Nanobody design against a DUF2442 domain-containing protein

Target sequence: MDHAPILVHRIAPTGGRRVVIRIRGVDTVLGVAFSDQDLIEFLRRLDVPGPEDLVLGDSEVIAWQGGKPHVYEERDDV

Starting nanobody, numbered sequentially along the chain: QVKLQQSGGGLVQPGGSLRLSCAASESSAFRLQAGWYRQAPGNQRELVATIDLIGTINYADSVKGRFTISRDNAKNTVYLQMNNLEPGDTAVYYCNLEALTFTGRFGRYWGQGTQVTVSS

Here is the predicted structure of the unmutated complex.
């Protein structure tokens, strides 16, 4: 996978994850997701077909940076 | 494979208008950028207009105010409305699509080209 246009940043200190789309090296913030449903909605608003399948099926077009996929809050369960 | 089928074009008088269409044979997971390029004899291919997934549009300076790019995602089609055509717009116009497949493969696709000729 040479390109993952959807970048889900690390979990923010205030919770949630910034979601960014990268097109030709330019990043545009889509919003802050607090759940898979938020991420799915960002993709749906872009007319991406099958956004549920992309998010829930762990598609390679989504890069999860700095945290586990599908997790939007850090938990100190150590 | 995605195939791009172009339509429109032809011979028109200076000041006239044409609309080009470019239909993709199938949808893609992400249509990252679509655009129009043109190439006149003896010249390199040049950018005319682009539209990306989030709706950002870019035009070459030579066509600003005269050309309009648009799209219909339901039809997998991108359009170029060309108004107030000049002889300098004479070229073969190519559509381009940069997209990811549902398996995450990146592809750049080109249409077959259509001739636009502006002469009296």
């Amino acid at each position: 996978m040479d390109h993952a246009p959807i970048l889900v940043h690390r979990i923010a200190p205030t919770g949630g994850r910034r979601v960014v789309i990268r097109i030709r090296g330019v990043d545009t913030v889509l919003g802050v997701a607090f759940s898979d449903q938020d991420l799915i909605e960002f993709l749906r608003r872009l007319d991406v077909p099958g956004p549920e399948d992309l998010v829930l099926g762990d598609s390679e077009v989504i890069a999860w940076q700095g945290g586990k996929p599908h997790v939007y809050e850090e938990r100190d369960d150590v | 494979q995605v195939k791009l089928q172009q339509s429109g074009g032809g011979l028109v008088q200076p000041g006239g208008s044409l609309r080009l269409s470019c239909a993709a044979s199938e949808s893609s997971a992400f249509r990252l950028q679509a655009g129009w390029y043109r190439q006149a004899p003896g010249n390199q291919r040049e950018l005319v207009a682009t539209i990306d997934l989030i709706g950002t549009i870019n035009y070459a300076d030579s066509v600003k105010g005269r050309f309009t790019i648009s799209r219909d995602n339901a039809k997998n089609t991108v359009y170029l409305q060309m108004n107030n055509l000049e002889p300098g717009d004479t070229a073969v116009y190519y559509c381009n699509l940069e997209a990811l497949t549902f398996t995450g493969r990146f592809g750049r696709y080109w249409g077959q080209g259509t001739q636009v000729t502006v002469s009296s």

All structures and binding outcomes here come from computed models of the complex, not from measurement.

1. On the matter of Q33R/F102Y, predicted binding suffers relative to the starting nanobody, our first template (the best design so far, on which each mutant is built). In the template, Q33 in CDR1 hydrogen-bonds to target R24, and F102 in CDR3 rests against target P49. The mutant cannot be placed reliably on the target, so its contacts are unknown. An arginine facing R24 could bring charge repulsion, but its effect cannot be separated from that of the new tyrosine. Neither substitution is kept.

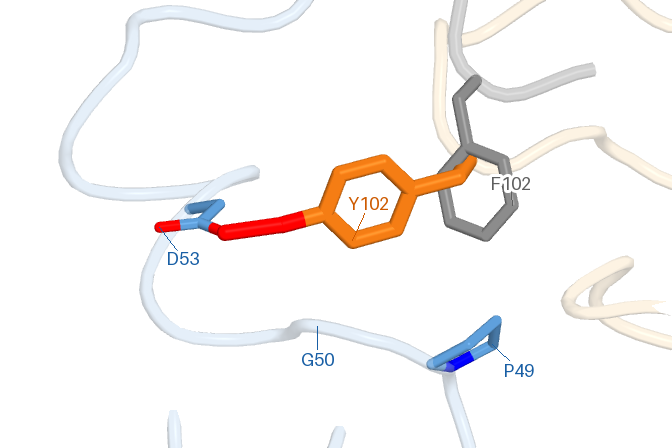
Binder F102Y beside target P49, G50 and D53, with the old side chain in gray, the new one in orange and target residues in blue. Each close-up shows one of several predicted models, with close polar atoms joined by dashes; some don't hold up in repeat predictions, and the text doesn't count them.

2. I54A/T103A seems to diminish predicted affinity. Binder I54, in CDR2, lies against target I21, I23, T28 and L46, a largely hydrophobic patch formed by strands and a helix. Binder T103, in CDR3, only grazes target E60. The mutant has no dependable bound model. Shortening the isoleucine is the likelier cause, since alanine can cover little of that patch, although the two substitutions are not tested apart. The template stays.

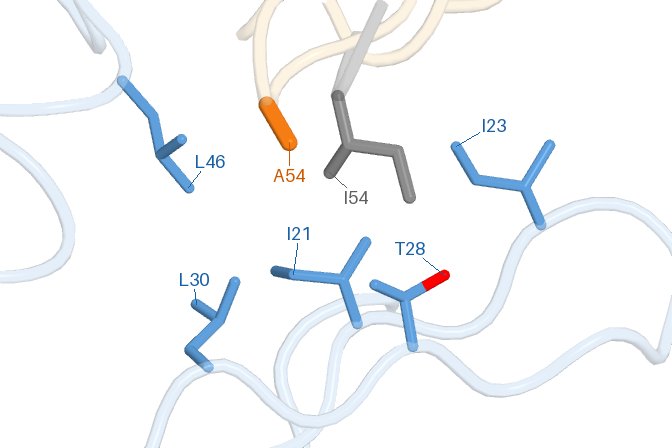
Binder I54A with target I21, I23, T28, L30 and L46.

3. Binding after L100T/F106A is predicted to be stronger. Both positions are in CDR3. Binder L100 packs against target P5, whereas the smaller, more polar T100 only brushes target H3 and V61. At binder position 106, phenylalanine hardly reaches H3, yet alanine packs against it. Removing bulk may let the loop settle closer to the target's N-terminal segment, though neither substitution can be credited alone. Both enter the template.

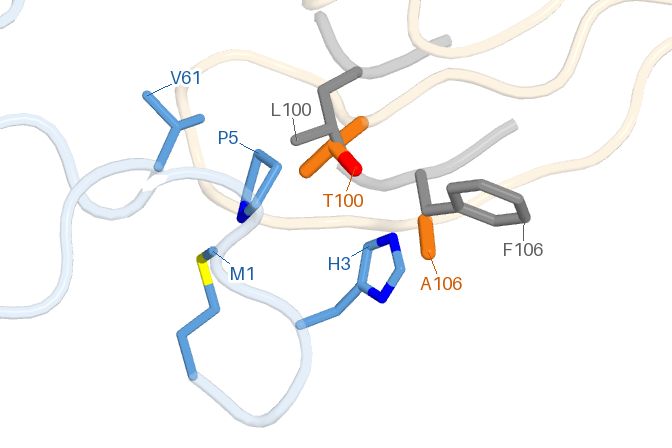
Binder L100T/F106A with target M1, H3, P5 and V61.

4. What is modeled in this case is F30H, and it appears to impair binding severely. Binder F30, in CDR1, sits among target P5, I6, V48, L54 and V61, nonpolar residues brought together from distant parts of the chain. With histidine, no convincing binding arrangement emerges. Histidine keeps a flat ring, but it is smaller, and its polar nitrogens are probably costly to bury in such surroundings. F30 is retained.

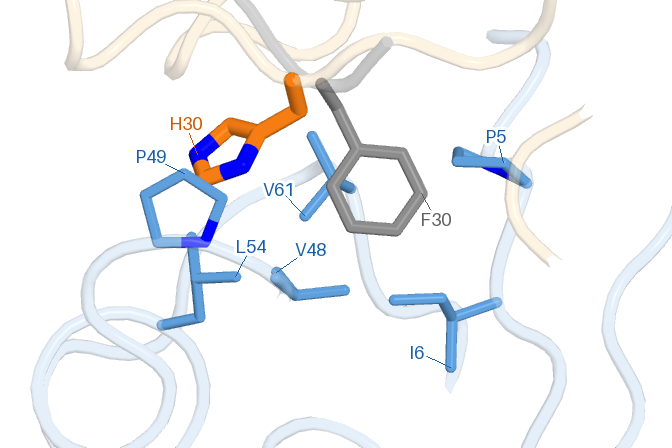
Binder F30H among target P5, I6, V48, P49, L54 and V61.

5. Against the target, the T103R mutant is predicted to perform far better than the template. Like the threonine before it, this CDR3 arginine makes only glancing contact with target E60. The changes appear elsewhere: binder T100 now packs against target V61 and binder F102 against target G57 and S59, while binder I54 loses target L46. A positive charge may suit the acidic loop carrying target D58 and E60 and help seat CDR3, but the arginine's own contact does not explain so large a gain. R103 is carried forward.

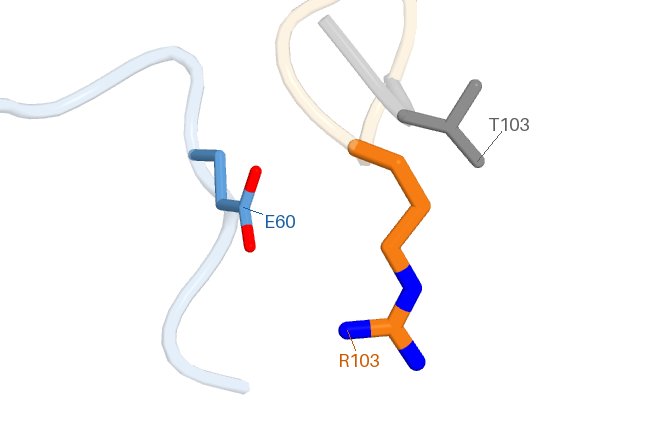
Binder T103R beside target E60.

6. With E98D/F102G, computed binding suffers. In the current template, binder F102 packs against target L54, G57 and S59, and makes hydrogen bonds involving the backbone with target S59 and E60. Glycine holds no lasting contact there. Elsewhere in CDR3, D98 preserves the salt bridge that E98 makes with target R24. Binder L32 gains packing against target I23, and binder R103 gains a salt bridge with target E60, but these do not compensate. Loss of the ring, perhaps with a looser loop, is the plausible cost. The template is unchanged.

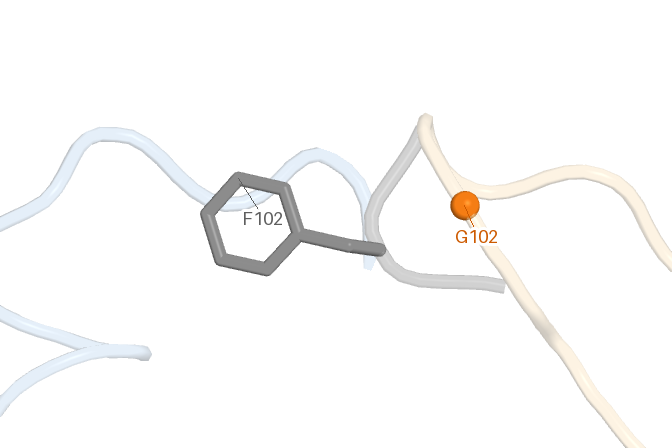
Binder F102G, with the old binder laid onto the new pose and no target residue close enough to be drawn.

7. F102S seems to lower affinity in the model. Serine merely skims target S59 and E60, without the packing and hydrogen bonds seen with phenylalanine. Because this substitution is made alone, it shows that binder F102 itself contributes to the prediction. The ring probably anchors this part of CDR3 so that the hydrogen bonds can form, a job that a small hydroxyl-bearing side chain does not take over. F102 stays.

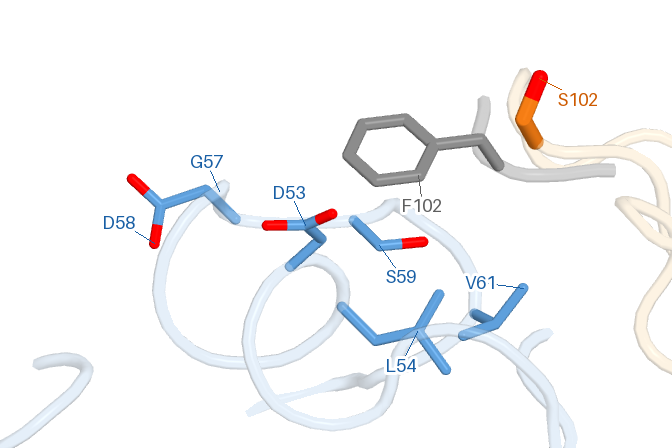
Binder F102S with target D53, L54, G57, D58, S59 and V61.

8. Binding after L32F/E98D is expected to be much weaker. In the template, L32 in CDR1 leans on target P5, and binder E98 pairs with target R24. The mutant's placement is too uncertain for contacts to be read. Since D98 keeps the salt bridge in mutant 6, suspicion falls on the phenylalanine, which may be too bulky beside P5, though the shorter acid could also contribute. Both are discarded.

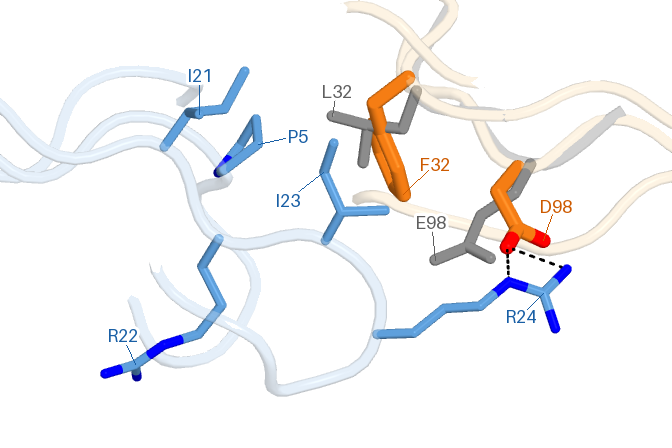
Binder L32F/E98D with target P5, I21, R22, I23 and R24.

9. Here the model is of F30E, which appears to impair binding greatly. The nonpolar cluster of target P5, I6, V48, L54 and V61 loses its aromatic partner, and no trustworthy complex is obtained. Burying a carboxylate there would mean stripping away its water with no countercharge in return. Together with F30H, this suggests that the site needs a hydrophobic side chain. The template keeps F30.

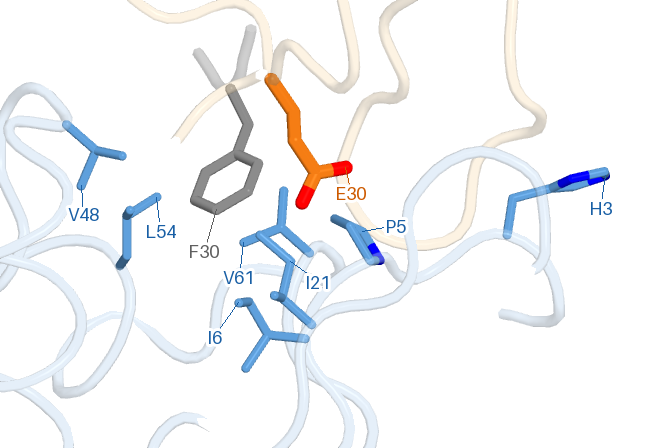
Binder F30E, laid onto the earlier design's pose, with target residues including P5, I6, V48, L54 and V61.

10. The A29V/I54R mutant is computed to perform far worse than the template. Binder A29, in CDR1, lightly touches target P49, and valine finds no steady partner. Binder I54 packs against target I21, I23 and T28; arginine keeps I23 and T28 and adds a hydrogen bond to T28, but gives up I21. That bond may be poor payment for bringing a charge onto a mostly nonpolar surface, although the valine's share is unknown. Neither is adopted.

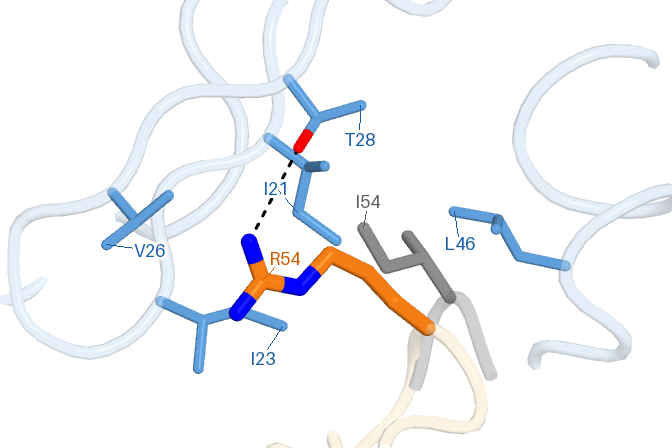
Binder I54R with target I21, I23, V26, T28 and L46.

11. I54M/F102K versus the template gives a far worse prediction. Binder M54 keeps target I21 but trades I23 and T28 for target L30 and L46. Binder K102 makes no persistent contact, so the phenylalanine's packing and hydrogen bonds around target S59 disappear. Even near an acidic loop, a positive charge does not appear to replace the ring. The methionine's shifted packing may add to the loss, and the template stands.

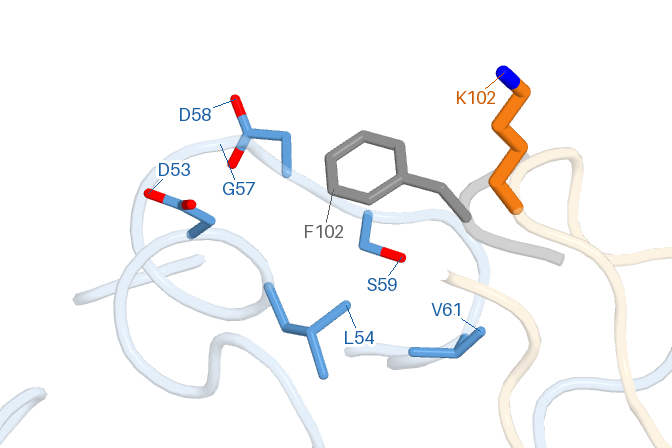
Binder F102K with target D53, L54, G57, D58, S59 and V61.

12. As for L32F/F102L, predicted binding suffers badly. The template sets binder L32 against target P5 and binder F102 against target L54, G57 and S59, while the mutant settles into no credible pose. Both new residues are hydrophobic, so size and shape probably matter as well as polarity. As in mutant 8, phenylalanine at binder position 32 accompanies a large loss, but again it has a companion that could share the blame. Neither is kept.

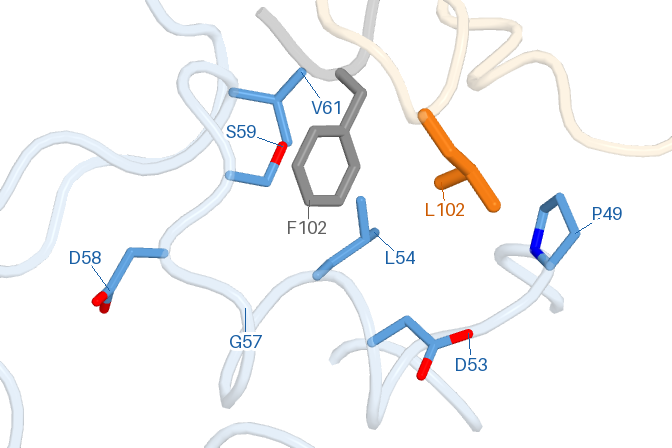
Binder F102L with target residues including P49, L54, G57, S59 and V61.

13. F30W/L32Y seems to diminish modeled affinity sharply. Binder F30 and L32 both contact target P5, with F30 also reaching the rest of the nonpolar cluster. Enlarging both at once may overcrowd this face of CDR1, but without a reliable structure for the mutant, that remains an inference. The template is unchanged.

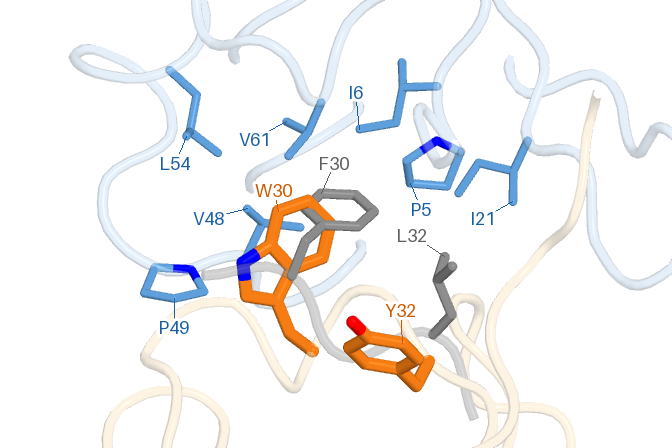
Binder F30W/L32Y with target P5, I6, I21, V48, P49, L54 and V61.

14. Binding after L53A/I54F is predicted to be much weaker. In CDR2, L53 packs against target I21, L46 and V48, whereas alanine only grazes target I23 and L46. Binder F54 keeps the isoleucine's partners and adds target L46. The effects spread: binder F30 gains target I21 but loses target L54, binder D52 loses target I23, and framework N73 gains a hydrogen bond to the backbone of target D47. A larger neighbor apparently does not make up for the missing leucine, and may itself shift the fit. Both are dropped.

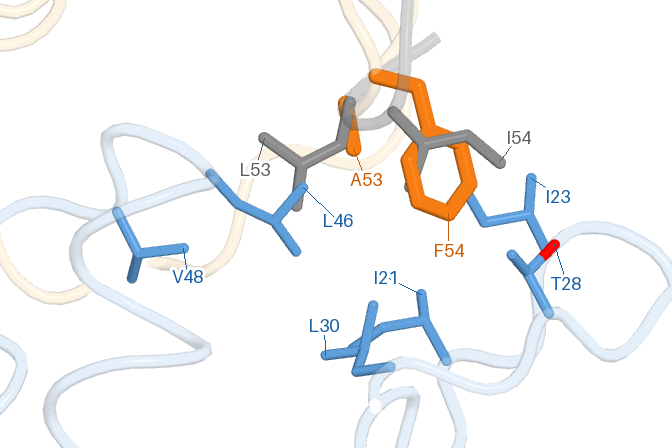
Binder L53A/I54F with target I21, I23, T28, L30, L46 and V48.

15. Modeled next is F30W/G104W, which appears to impair binding heavily. Binder F30 occupies the nonpolar cluster, and G104 in CDR3 lies just within reach of target H3 and E60. The mutant yields no well-defined complex. Tryptophan could be too large for the first site, and at the second it could clash or restrict a backbone shape that glycine allows. Either would account for the result, and neither is retained.

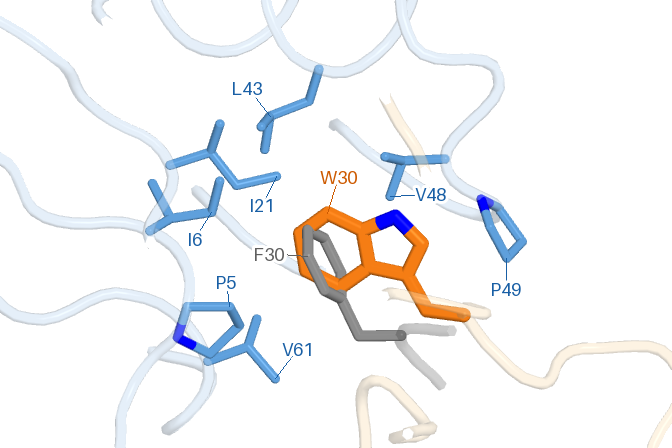
Binder F30W with target P5, I6, I21, L43, V48, P49 and V61.

16. Against the target, the A29L/Q33L mutant is predicted to perform better than the template. In CDR1, L29 touches target P49 as lightly as alanine does. Binder L33 replaces the glutamine's hydrogen bond to target R24 with packing against the same residue, while binder I54 loses target I23. Arginine offers a nonpolar stem as well as a charged tip, so leucine may shelter it while binder E98 keeps the salt bridge. The gain belongs to the pair, and both are carried forward.

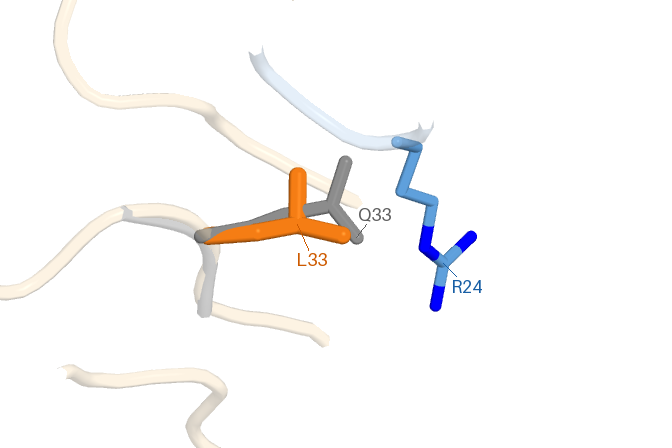
Binder Q33L beside target R24.

The best design overall carries A29L/Q33L/L100T/T103R/F106A. Its interface is modeled with confidence, and it is predicted to bind far better than the starting nanobody.

Final sequence: QVKLQQSGGGLVQPGGSLRLSCAASESSLFRLLAGWYRQAPGNQRELVATIDLIGTINYADSVKGRFTISRDNAKNTVYLQMNNLEPGDTAVYYCNLEATTFRGRAGRYWGQGTQVTVSS

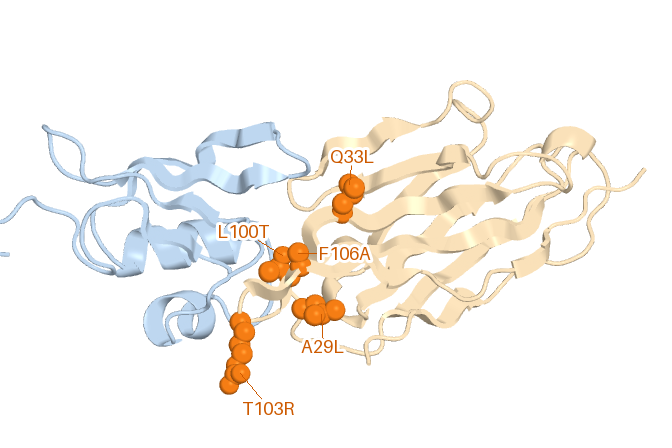
The whole final complex, with the target in pale blue, the binder in pale orange and side chains that differ from the start as orange spheres.

The predictions favor a binder with well-fitted hydrophobic side chains in all three CDRs. The clearest cases, each supported by single substitutions, are phenylalanine at position 30, among target P5, I6, V48, L54 and V61, and phenylalanine at 102, against target L54, G57 and S59. Paired substitutions suggest keeping medium-sized aliphatic residues as well: binder L32 on target P5, and binder L53 and I54 across target I21, T28, L46 and V48.

Around this core, the favored design meets target R24 with an acid at 98 and a leucine at 33, while binder D52 contacts target I23 and framework N73 hydrogen-bonds to target D47. It has smaller residues at 100 and 106, by the target's N-terminal segment, and an arginine at 103, near target E60. The models argue against polar or charged residues at 30 and against giving up the ring at 102. Less directly, they also discourage larger aromatics at 30, 32 or 104, a positive charge at 33, and changes of size or charge at 53 and 54.